The target is a DUF995 domain-containing protein from an unclassified Acidovorax.

Target sequence: MLVPLACAAPPETKLTTAQIRAMLGGHHVTDGRHWGHEYRLDGRMERSENGRTRSGRWSVQNNKLCLLLPEVGKVSPVCFDVGRVKGGELQYRDAGSVVYEGTVIKSPSR

Starting nanobody (both chains are numbered sequentially, not by an antibody scheme): QVQLVESGGGLVQPGGSLRLSCVASGFSISTYNMNWFRQAPGKEREFVAGVRKGGGKTYYADSVKGRFTVSRDDAKNTVYLQMNSLKPEDTGVYYCKRFDTITLETLWGQGTQVTVSS

Folding the sequences together gives this model.
Amino acid sequence: MLVPLACAAPPETKLTTAQIRAMLGGHHVTDGRHWGHEYRLDGRMERSENGRTRSGRWSVQNNKLCLLLPEVGKVSPVCFDVGRVKGGELQYRDAGSVVYEGTVIKSPSR
Amino acid sequence: QVQLVESGGGLVQPGGSLRLSCVASGFSISTYNMNWFRQAPGKEREFVAGVRKGGGKTYYADSVKGRFTVSRDDAKNTVYLQMNSLKPEDTGVYYCKRFDTITLETLWGQGTQVTVSS
């Protein structure tokens, strides 16, 4: 195996509970095209996916972001590892696979 | 009914190549990110490679980077995993995975066995 090039991405930095809460609370994470999540400080969230918006709740515990989406029949939270990669994007991982990748932006006022 | 069916596994010598296919039915892969996982004997299922919808961005586990290539053909509703320079540690059952970002549900295929042995 060749030594990785100097421009090879460093390992993703896994975020802790405190870091996830600080990064997401009052903010919006989006890929700018297909999906967006708004994380409110009171634990409510709004998510949009290809023009459809659904409400839910978010929480952070044990270094994972957990989403509860009762509108789709989920009765228990689904939890993700959250990492930050080179370039500042966040990656949410389900069992190791990247399921969301996006950037943190300030929640829109209107 | 929705399902994922993997194929293309087999017995191959170290250094050899295999191409896995994952054919989806009952839904279109065009709106989903698609992933490959594997489970070696005595180990937990681990991420191998993924390909994003739309732009086709790819992700690889460090252990396979440079040797495996994931791709998709949305018109054929199929995901591929080209595996080159195979090693004995690549032995395992390979699974295709769909994660639905709307429902947060996971769909697994049945798996295809890959055995790399001299």
């Amino acid at each position: 195996m060749l030594v990785p090039l100097a421009c090879a991405a460093p390992p993703e930095t896994k975020l802790t509970t405190a870091q996830i809460r600080a990064m997401l609370g009052g903010h919006h994470v989006t890929d700018g095209r297909h999906w967006g999540h708004e994380y409110r400080l009171d634990g409510r969230m709004e998510r949009s996916e290809n023009g459809r918006t659904r409400s839910g709740r978010w929480s952070v515990q044990n270094n994972k972001l957990c989403l509860l989406l009762p509108e789709v029949g989920k009765v228990s939270p689904v939890c993700f590892d959250v990492g930050r990669v080179k370039g500042g994007e966040l990656q949410y991982r389900d069992a190791g696979s990247v399921v969301y990748e996006g950037t943190v932006i300030k929640s829109p006022s209107r | 009914q929705v399902q994922l069916v993997e194929s293309g596994g087999g017995l191959v010598q170290p250094g050899g190549s295999l191409r896995l296919s994952c054919v989806a039915s009952g839904f279109s892969i065009s709106t989903y990110n698609m992933n490959w996982f594997r489970q070696a004997p005595g180990k937990e299922r681990e991420f191998v490679a993924g390909v994003r919808k739309g732009g086709g961005k790819t992700y690889y586990a460090d252990s396979v980077k440079g040797r495996f290539t994931v791709s998709r053909d949305d018109a054929k509703n199929t995901v591929y995993l080209q595996m080159n320079s195979l090693k004995p540690e690549d032995t395992g059952v390979y699974y295709c995975k769909r994660f639905d970002t709307i429902t947060l549900e996971t769909l697994w295929g049945q798996g295809t066995q890959v055995t790399v042995s001299s």

Every structure and outcome below is a computed prediction that has not been checked by measurement.

The first mutant is Arg52→Lys/Ile102→Val. The binder's Arg52, in CDR2, only grazes the target's Glu101. Its Ile102, in CDR3, rests against target Glu49 and makes a backbone hydrogen bond to target Arg47. With both swaps applied, binding should strengthen. Lys52 forms a salt bridge with Glu101, while Val102 keeps the backbone bond but leaves Glu49. The new charge pair is the likeliest source of the gain, though neither swap is tried alone. This mutant becomes the template, the design on which further swaps are made.

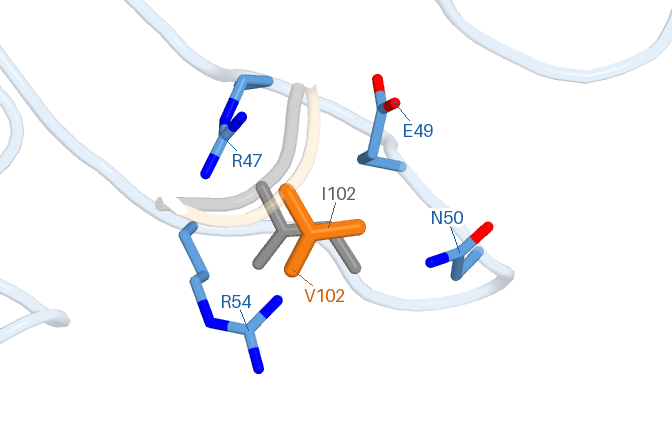
Ile102→Val near target Arg47, Glu49 and Arg54, with the old side chain in gray, the new one in orange and target residues in blue. Here and below, any dashes link polar atoms that lie close in one sampled model; the description keeps to bonds found in a majority of the models.

Phe99→Tyr/Thr101→Ile changes two CDR3 residues. Phe99 lies against the target's Val78, Phe80, Asp94 and Val99. Thr101 hydrogen-bonds to target Glu49, leans on Tyr100, and uses its backbone to bond with Arg47 and Tyr100. The complex is predicted to be less tight than the template's. Tyr99 gains a hydrogen bond to Asp94 but leaves Val78 and Phe80, and Ile101 has no hydroxyl to offer Glu49. The binder's Lys97 also loses its salt bridge and hydrogen bond to Asp94, so one new bond seems to cost several established ones.

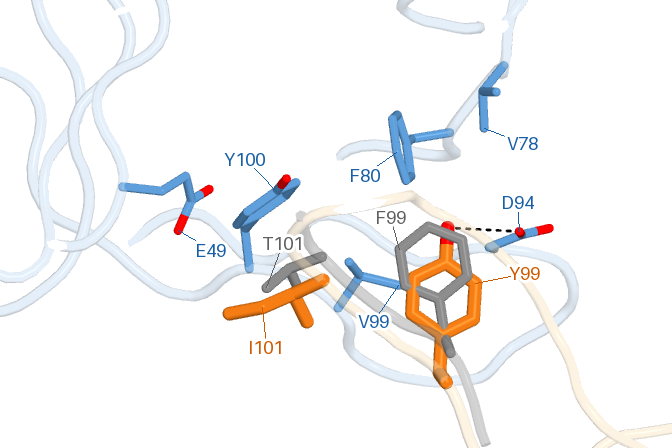
Phe99→Tyr/Thr101→Ile with target Glu49, Phe80, Asp94 and Tyr100.

In Lys57→Phe/Phe99→Trp, the swaps replace a CDR2 lysine paired with the target's Glu101 and the CDR3 ring beside target Val78, Phe80, Asp94 and Val99. The calculation suggests much poorer binding. Phe57 exchanges the salt bridge for contact with target Pro10, and Trp99 retains only Phe80 and Val99. The binder's Tyr59 also lets go of Glu101, and its Lys97 of the Asp94 backbone. The larger ring may fit badly, but the two effects cannot be separated.

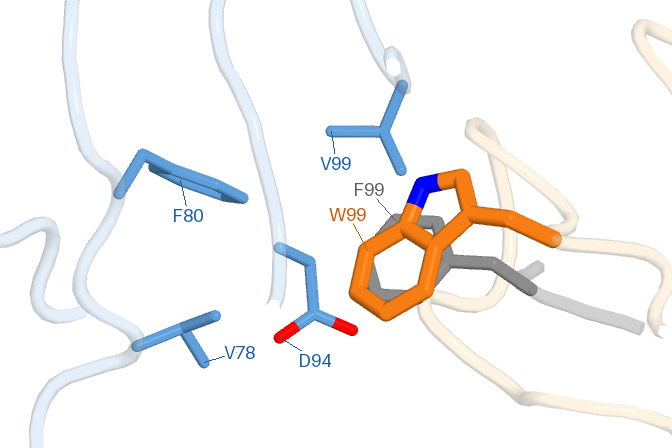
Phe99→Trp with target Val78, Phe80, Asp94 and Val99.

Next is Asn33→Leu/Leu104→Glu. Asn33, in CDR1, brushes the target's Val98 and Val99, while Leu104, in CDR3, sits against target Leu69 and Val78. Per the model, the pair probably lowers affinity sharply. No reliable bound arrangement emerges, so there are no new contacts to inspect. A carboxylate is a plausible misfit between two hydrophobic side chains, although Leu33 may contribute too.

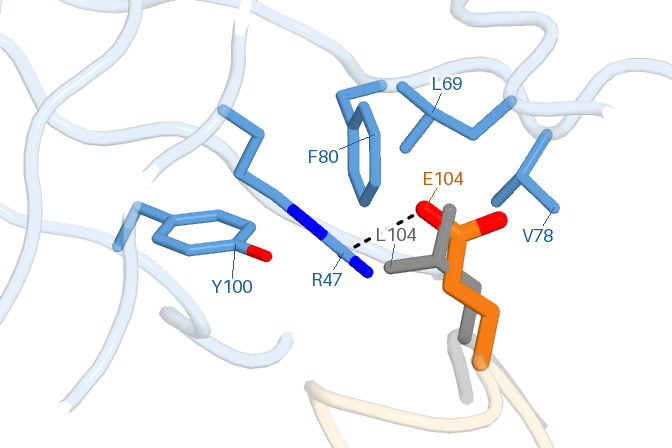
Leu104→Glu with target Leu69, Val78 and Phe80.

Phe99→Met/Val102→Ala replaces the ring at the target's Val78 and Phe80, and trims the residue whose backbone bonds to target Arg47. This mutant is probably a worse binder. Ala102 keeps the backbone bond, but Met99 touches only target Val99, and the binder's Lys97 again loses the Asp94 backbone. A flexible chain appears to cover this patch less well than a phenyl ring.

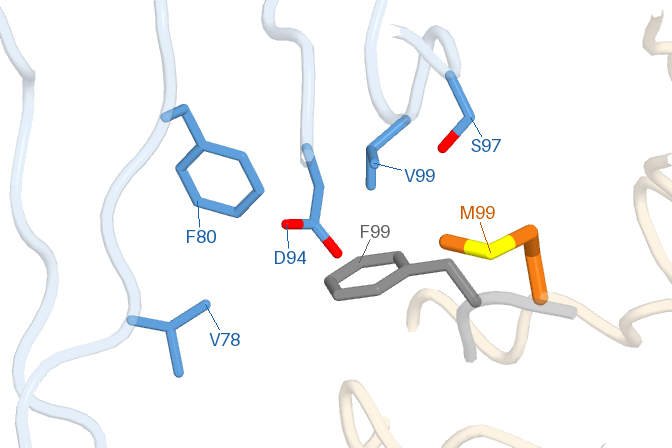
Phe99→Met with target Val78, Phe80, Asp94 and Val99.

Lys52→Glu/Thr101→Asp puts acids where the binder has a salt bridge to target Glu101 and a hydrogen bond to target Glu49. The swaps probably leave it binding far less tightly. The model cannot place this mutant with confidence. Each new carboxylate would face a target glutamate, making repulsion a reasonable explanation. The template still carries only the first pair of swaps.

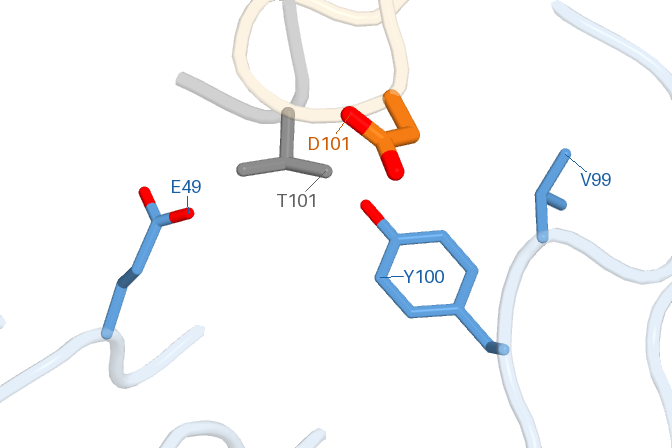
Thr101→Asp with target Glu49, Val99 and Tyr100.

Thr101→Leu/Val102→Asp alters the neighboring CDR3 residues whose backbones bond to the target's Arg47, the first of which also engages Glu49 and Tyr100. When these swaps are applied, binding should weaken. The backbone bonds survive, Leu101 meets target Val99 and Tyr100, and Asp102 forms salt bridges with target Arg52 and Arg54. Those additions look favorable, so suspicion falls on the loss of the threonine and its hydrogen bond to Glu49.

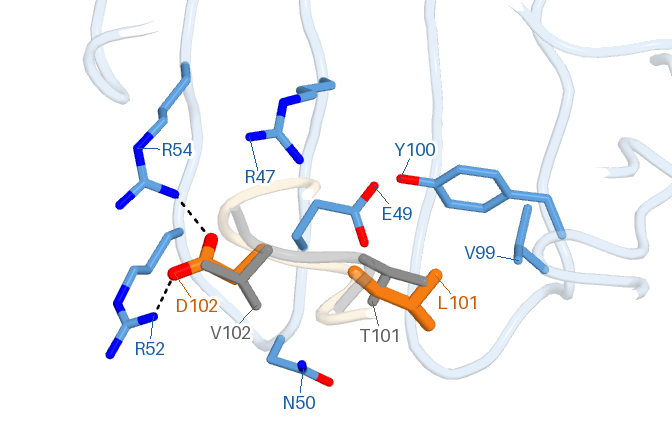
Thr101→Leu/Val102→Asp with target Arg47, Glu49, Arg52, Arg54 and Tyr100.

In Asn35→Ile/Thr106→Asp, the old CDR1 asparagine rests on the target's Ser97, and the old CDR3 threonine just reaches target Asp94. The predicted complex is far weaker than the template's, and its geometry is uncertain. A branched, nonpolar side chain may suit the space beside Ser97 poorly, and Asp106 could repel Asp94. Either might be responsible.

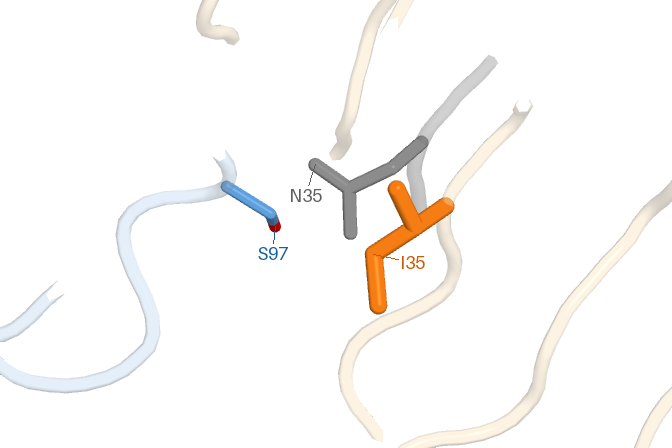
Asn35→Ile with target Ser97.

Lys53→Glu/Leu104→Val reverses a CDR2 charge that has no steady partner and shortens the side chain on the target's Leu69 and Val78. Modelling suggests better binding. Val104 keeps both hydrophobic contacts, and Glu53 comes just within reach of target Arg33 and His34. The binder's Phe99 now also meets Tyr100, and its Val102 meets Glu49. The smaller residue may let CDR3 settle closer, while the acid may suit the nearby arginine. Both swaps enter the template.

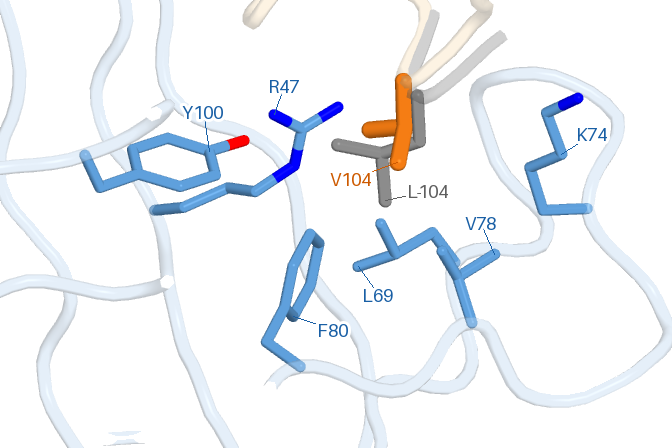
Leu104→Val with target Leu69, Lys74 and Val78.

Asn35→Leu/Lys57→Arg changes the residue on the target's Ser97 and a lysine that now bridges target Glu89 and Glu101. According to the model, affinity probably falls steeply, and no dependable docking is found. Arginine preserves the positive charge, whereas this is the second mutant with a hydrophobic residue at 35 to lose its pose. That points toward Leu35.

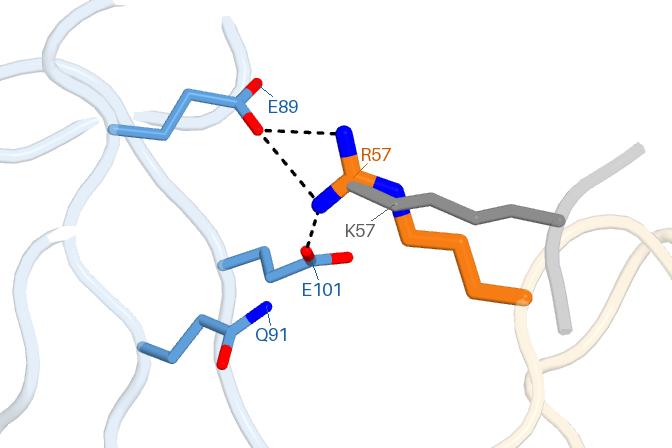
Lys57→Arg with target Glu89, Gln91 and Glu101.

Lys57→Arg/Val102→Asp combines two swaps seen earlier with other partners. Lys57 pairs with the target's Glu89 and Glu101, and Val102 contacts target Arg47 and Glu49. The result is probably a better binder. Arg57 keeps both salt bridges. Asp102 bridges target Arg52 and Arg54 and adds a backbone bond to Glu49, while the binder's Val104 reaches Lys74. The two arginines apparently offset the like charge of Glu49 close by. This becomes the template, and it suggests that Leu101 and Leu35 caused the earlier setbacks: a useful swap can be masked by its companion.

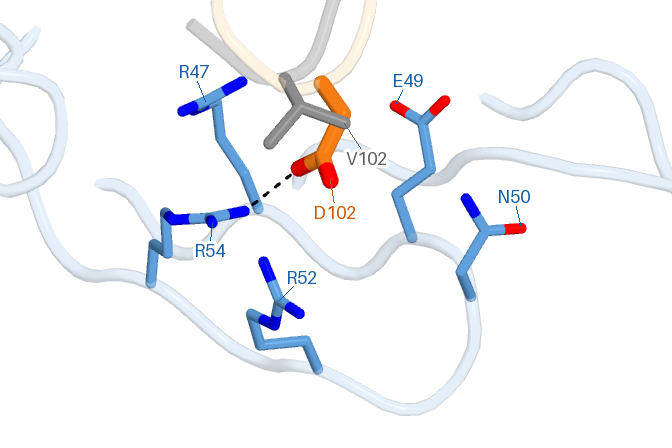
Val102→Asp with target Arg47, Glu49, Arg52 and Arg54.

In this template, Asn33 hydrogen-bonds to the backbone of the target's Val98, while Thr58, in CDR2, has no lasting target contact. Asn33→Leu/Thr58→Pro probably leaves the binder holding on much less tightly. Leu33 touches Val98 but cannot make the bond, and Pro58 only skims target Ala9. The binder's Asn35, Tyr59 and Lys97 all lose contacts, and its Glu53 and Asp100 end up near target acids. Such scattered changes suggest a shifted fit, which the lost bond or proline's rigidity could cause.

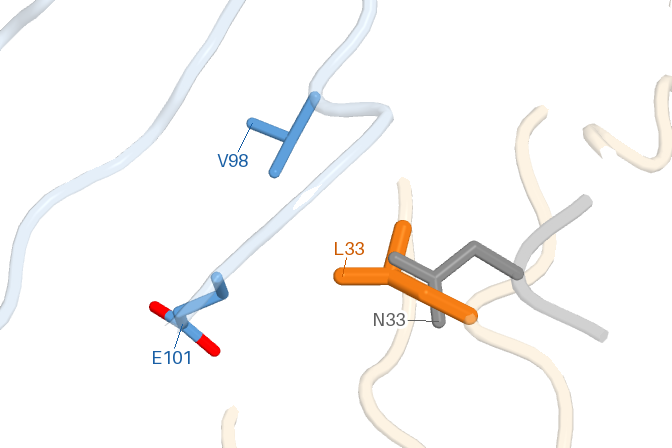
Asn33→Leu with target Val98 and Glu101.

Arg57→Gly/Glu105→Asp removes the side chain bridging the target's Glu89 and Glu101, and shortens a CDR3 acid paired with target Lys74. With these swaps, predicted binding stays about the same. Asp105 keeps its salt bridge, but Gly57 has no stable contact. The binder's Tyr59 trades its hydrogen bond to Glu101 for one to the Val98 backbone and also meets Ser97. That adjustment may compensate, or the bridges at 57 may be worth less than they appear. The template is retained.

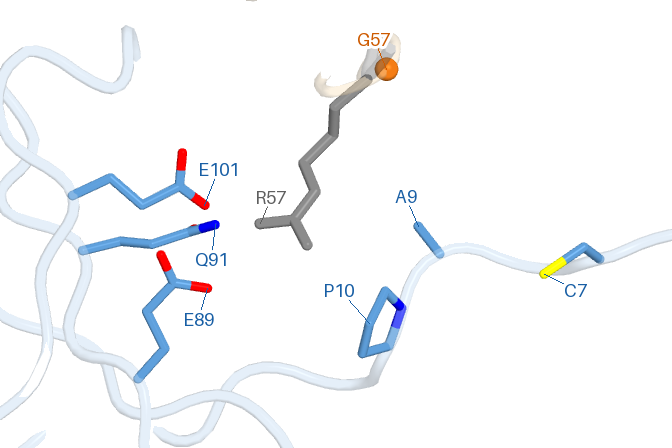
Arg57→Gly with target Glu89, Gln91 and Glu101.

Asn33→Trp/Phe99→Tyr enlarges the residue bonded to the target's Val98 backbone and adds a hydroxyl to the ring on target Phe80, Val99 and Tyr100. The complex is expected to be far less tight than the template's. Trp33 lies against Val98 and Glu101 without the hydrogen bond, and Tyr99 again moves off Phe80. The binder's Asp102 loses its backbone bond to Glu49, and its Glu105 parts from Lys74. Extra bulk at either site may displace CDR3.

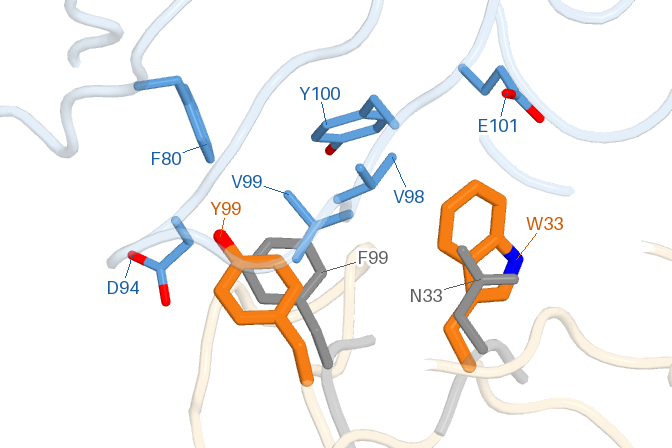
Asn33→Trp/Phe99→Tyr with target Phe80, Asp94, Val98 and Glu101.

Glu53→Phe/Tyr59→Ser acts on CDR2. Glu53 now forms a salt bridge with the target's Arg33, while Tyr59 covers target Val98 and Glu101 and hydrogen-bonds to the latter. The prediction is much poorer binding. Phe53 finds target His34 but gives up the charge pair, and Ser59 makes no lasting contact. The binder's Asn33 also loses Val98, and its Arg57 loses Glu89. Removing the ring at 59 may undermine these neighbors, though the swap at 53 could share the blame.

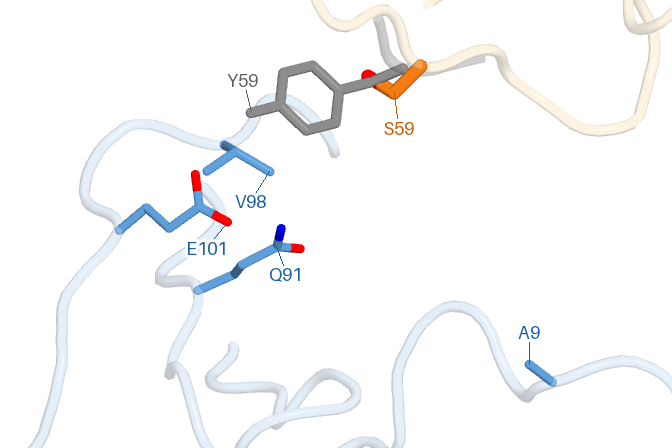
Tyr59→Ser with target Val98 and Glu101.

Arg57→Phe/Tyr59→Trp replaces the arginine paired with the target's Glu89 and Glu101 and the tyrosine on target Val98 and Glu101. Per the model, affinity is probably little altered. Phe57 settles on target Ala9 and Pro10, Trp59 spans Ala9, Val98 and Glu101, and the binder's Asn33 gains a hydrogen bond to Glu101. Added packing seems to balance the lost salt bridges, and the template stays as it is.

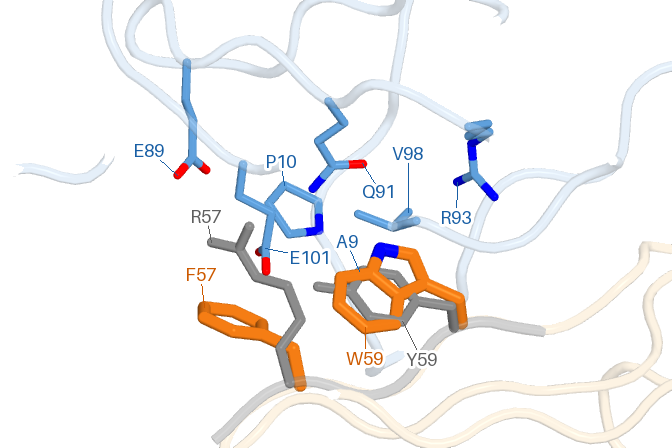
Arg57→Phe/Tyr59→Trp with target Ala9, Pro10, Glu89, Val98 and Glu101.

The best design overall is therefore the template carrying Arg52→Lys/Lys53→Glu/Lys57→Arg/Ile102→Asp/Leu104→Val. It is predicted to bind far better than the starting nanobody, with a confidently modelled interface.

Final sequence: QVQLVESGGGLVQPGGSLRLSCVASGFSISTYNMNWFRQAPGKEREFVAGVKEGGGRTYYADSVKGRFTVSRDDAKNTVYLQMNSLKPEDTGVYYCKRFDTDTVETLWGQGTQVTVSS

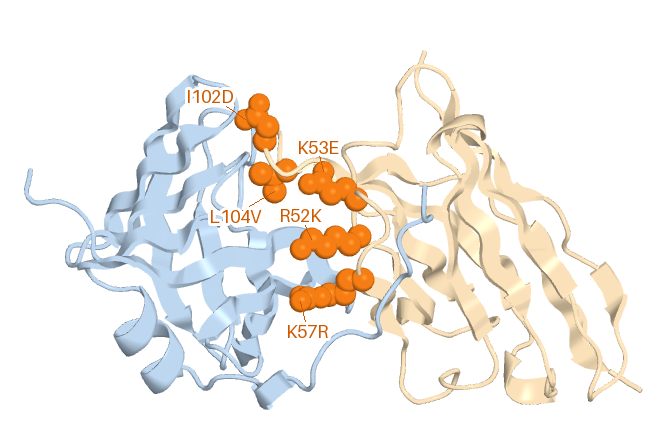
The final complex, with the target in pale blue, the binder in pale orange and side chains that differ from the start as orange spheres.

The predictions favor a binder that preserves its fit along the target's stretch from Asp94 to Glu101. Binder Lys97 bonds to Asp94 and Ser97, and framework Phe37 and Phe47 cover Ala95 to Ser97, though none of the three is varied here. Small, polar asparagines are favored at binder positions 33 and 35, phenylalanine at 99 against target Phe80, and an aromatic ring at 59 over target Val98. Binder Thr101 supplies a hydroxyl for target Glu49, and a compact hydrophobic residue at 104 suits target Leu69 and Val78.

Around this core, the predictions favor complementary charges on the binder: lysine at 52 for target Glu101, glutamate at 53 for target Arg33, aspartate at 102 for target Arg52 and Arg54, and either acid at 105 for target Lys74. Position 57 is more permissive, since arginine, glycine and phenylalanine all appear in comparably rated designs.

Because the swaps come in pairs, the warnings are inferences. The predictions argue against hydrophobic replacements at binder positions 33, 35 and 101, acids at 52, 101 and 104, replacing Phe99 with tyrosine, tryptophan or methionine, and removing the ring at 59.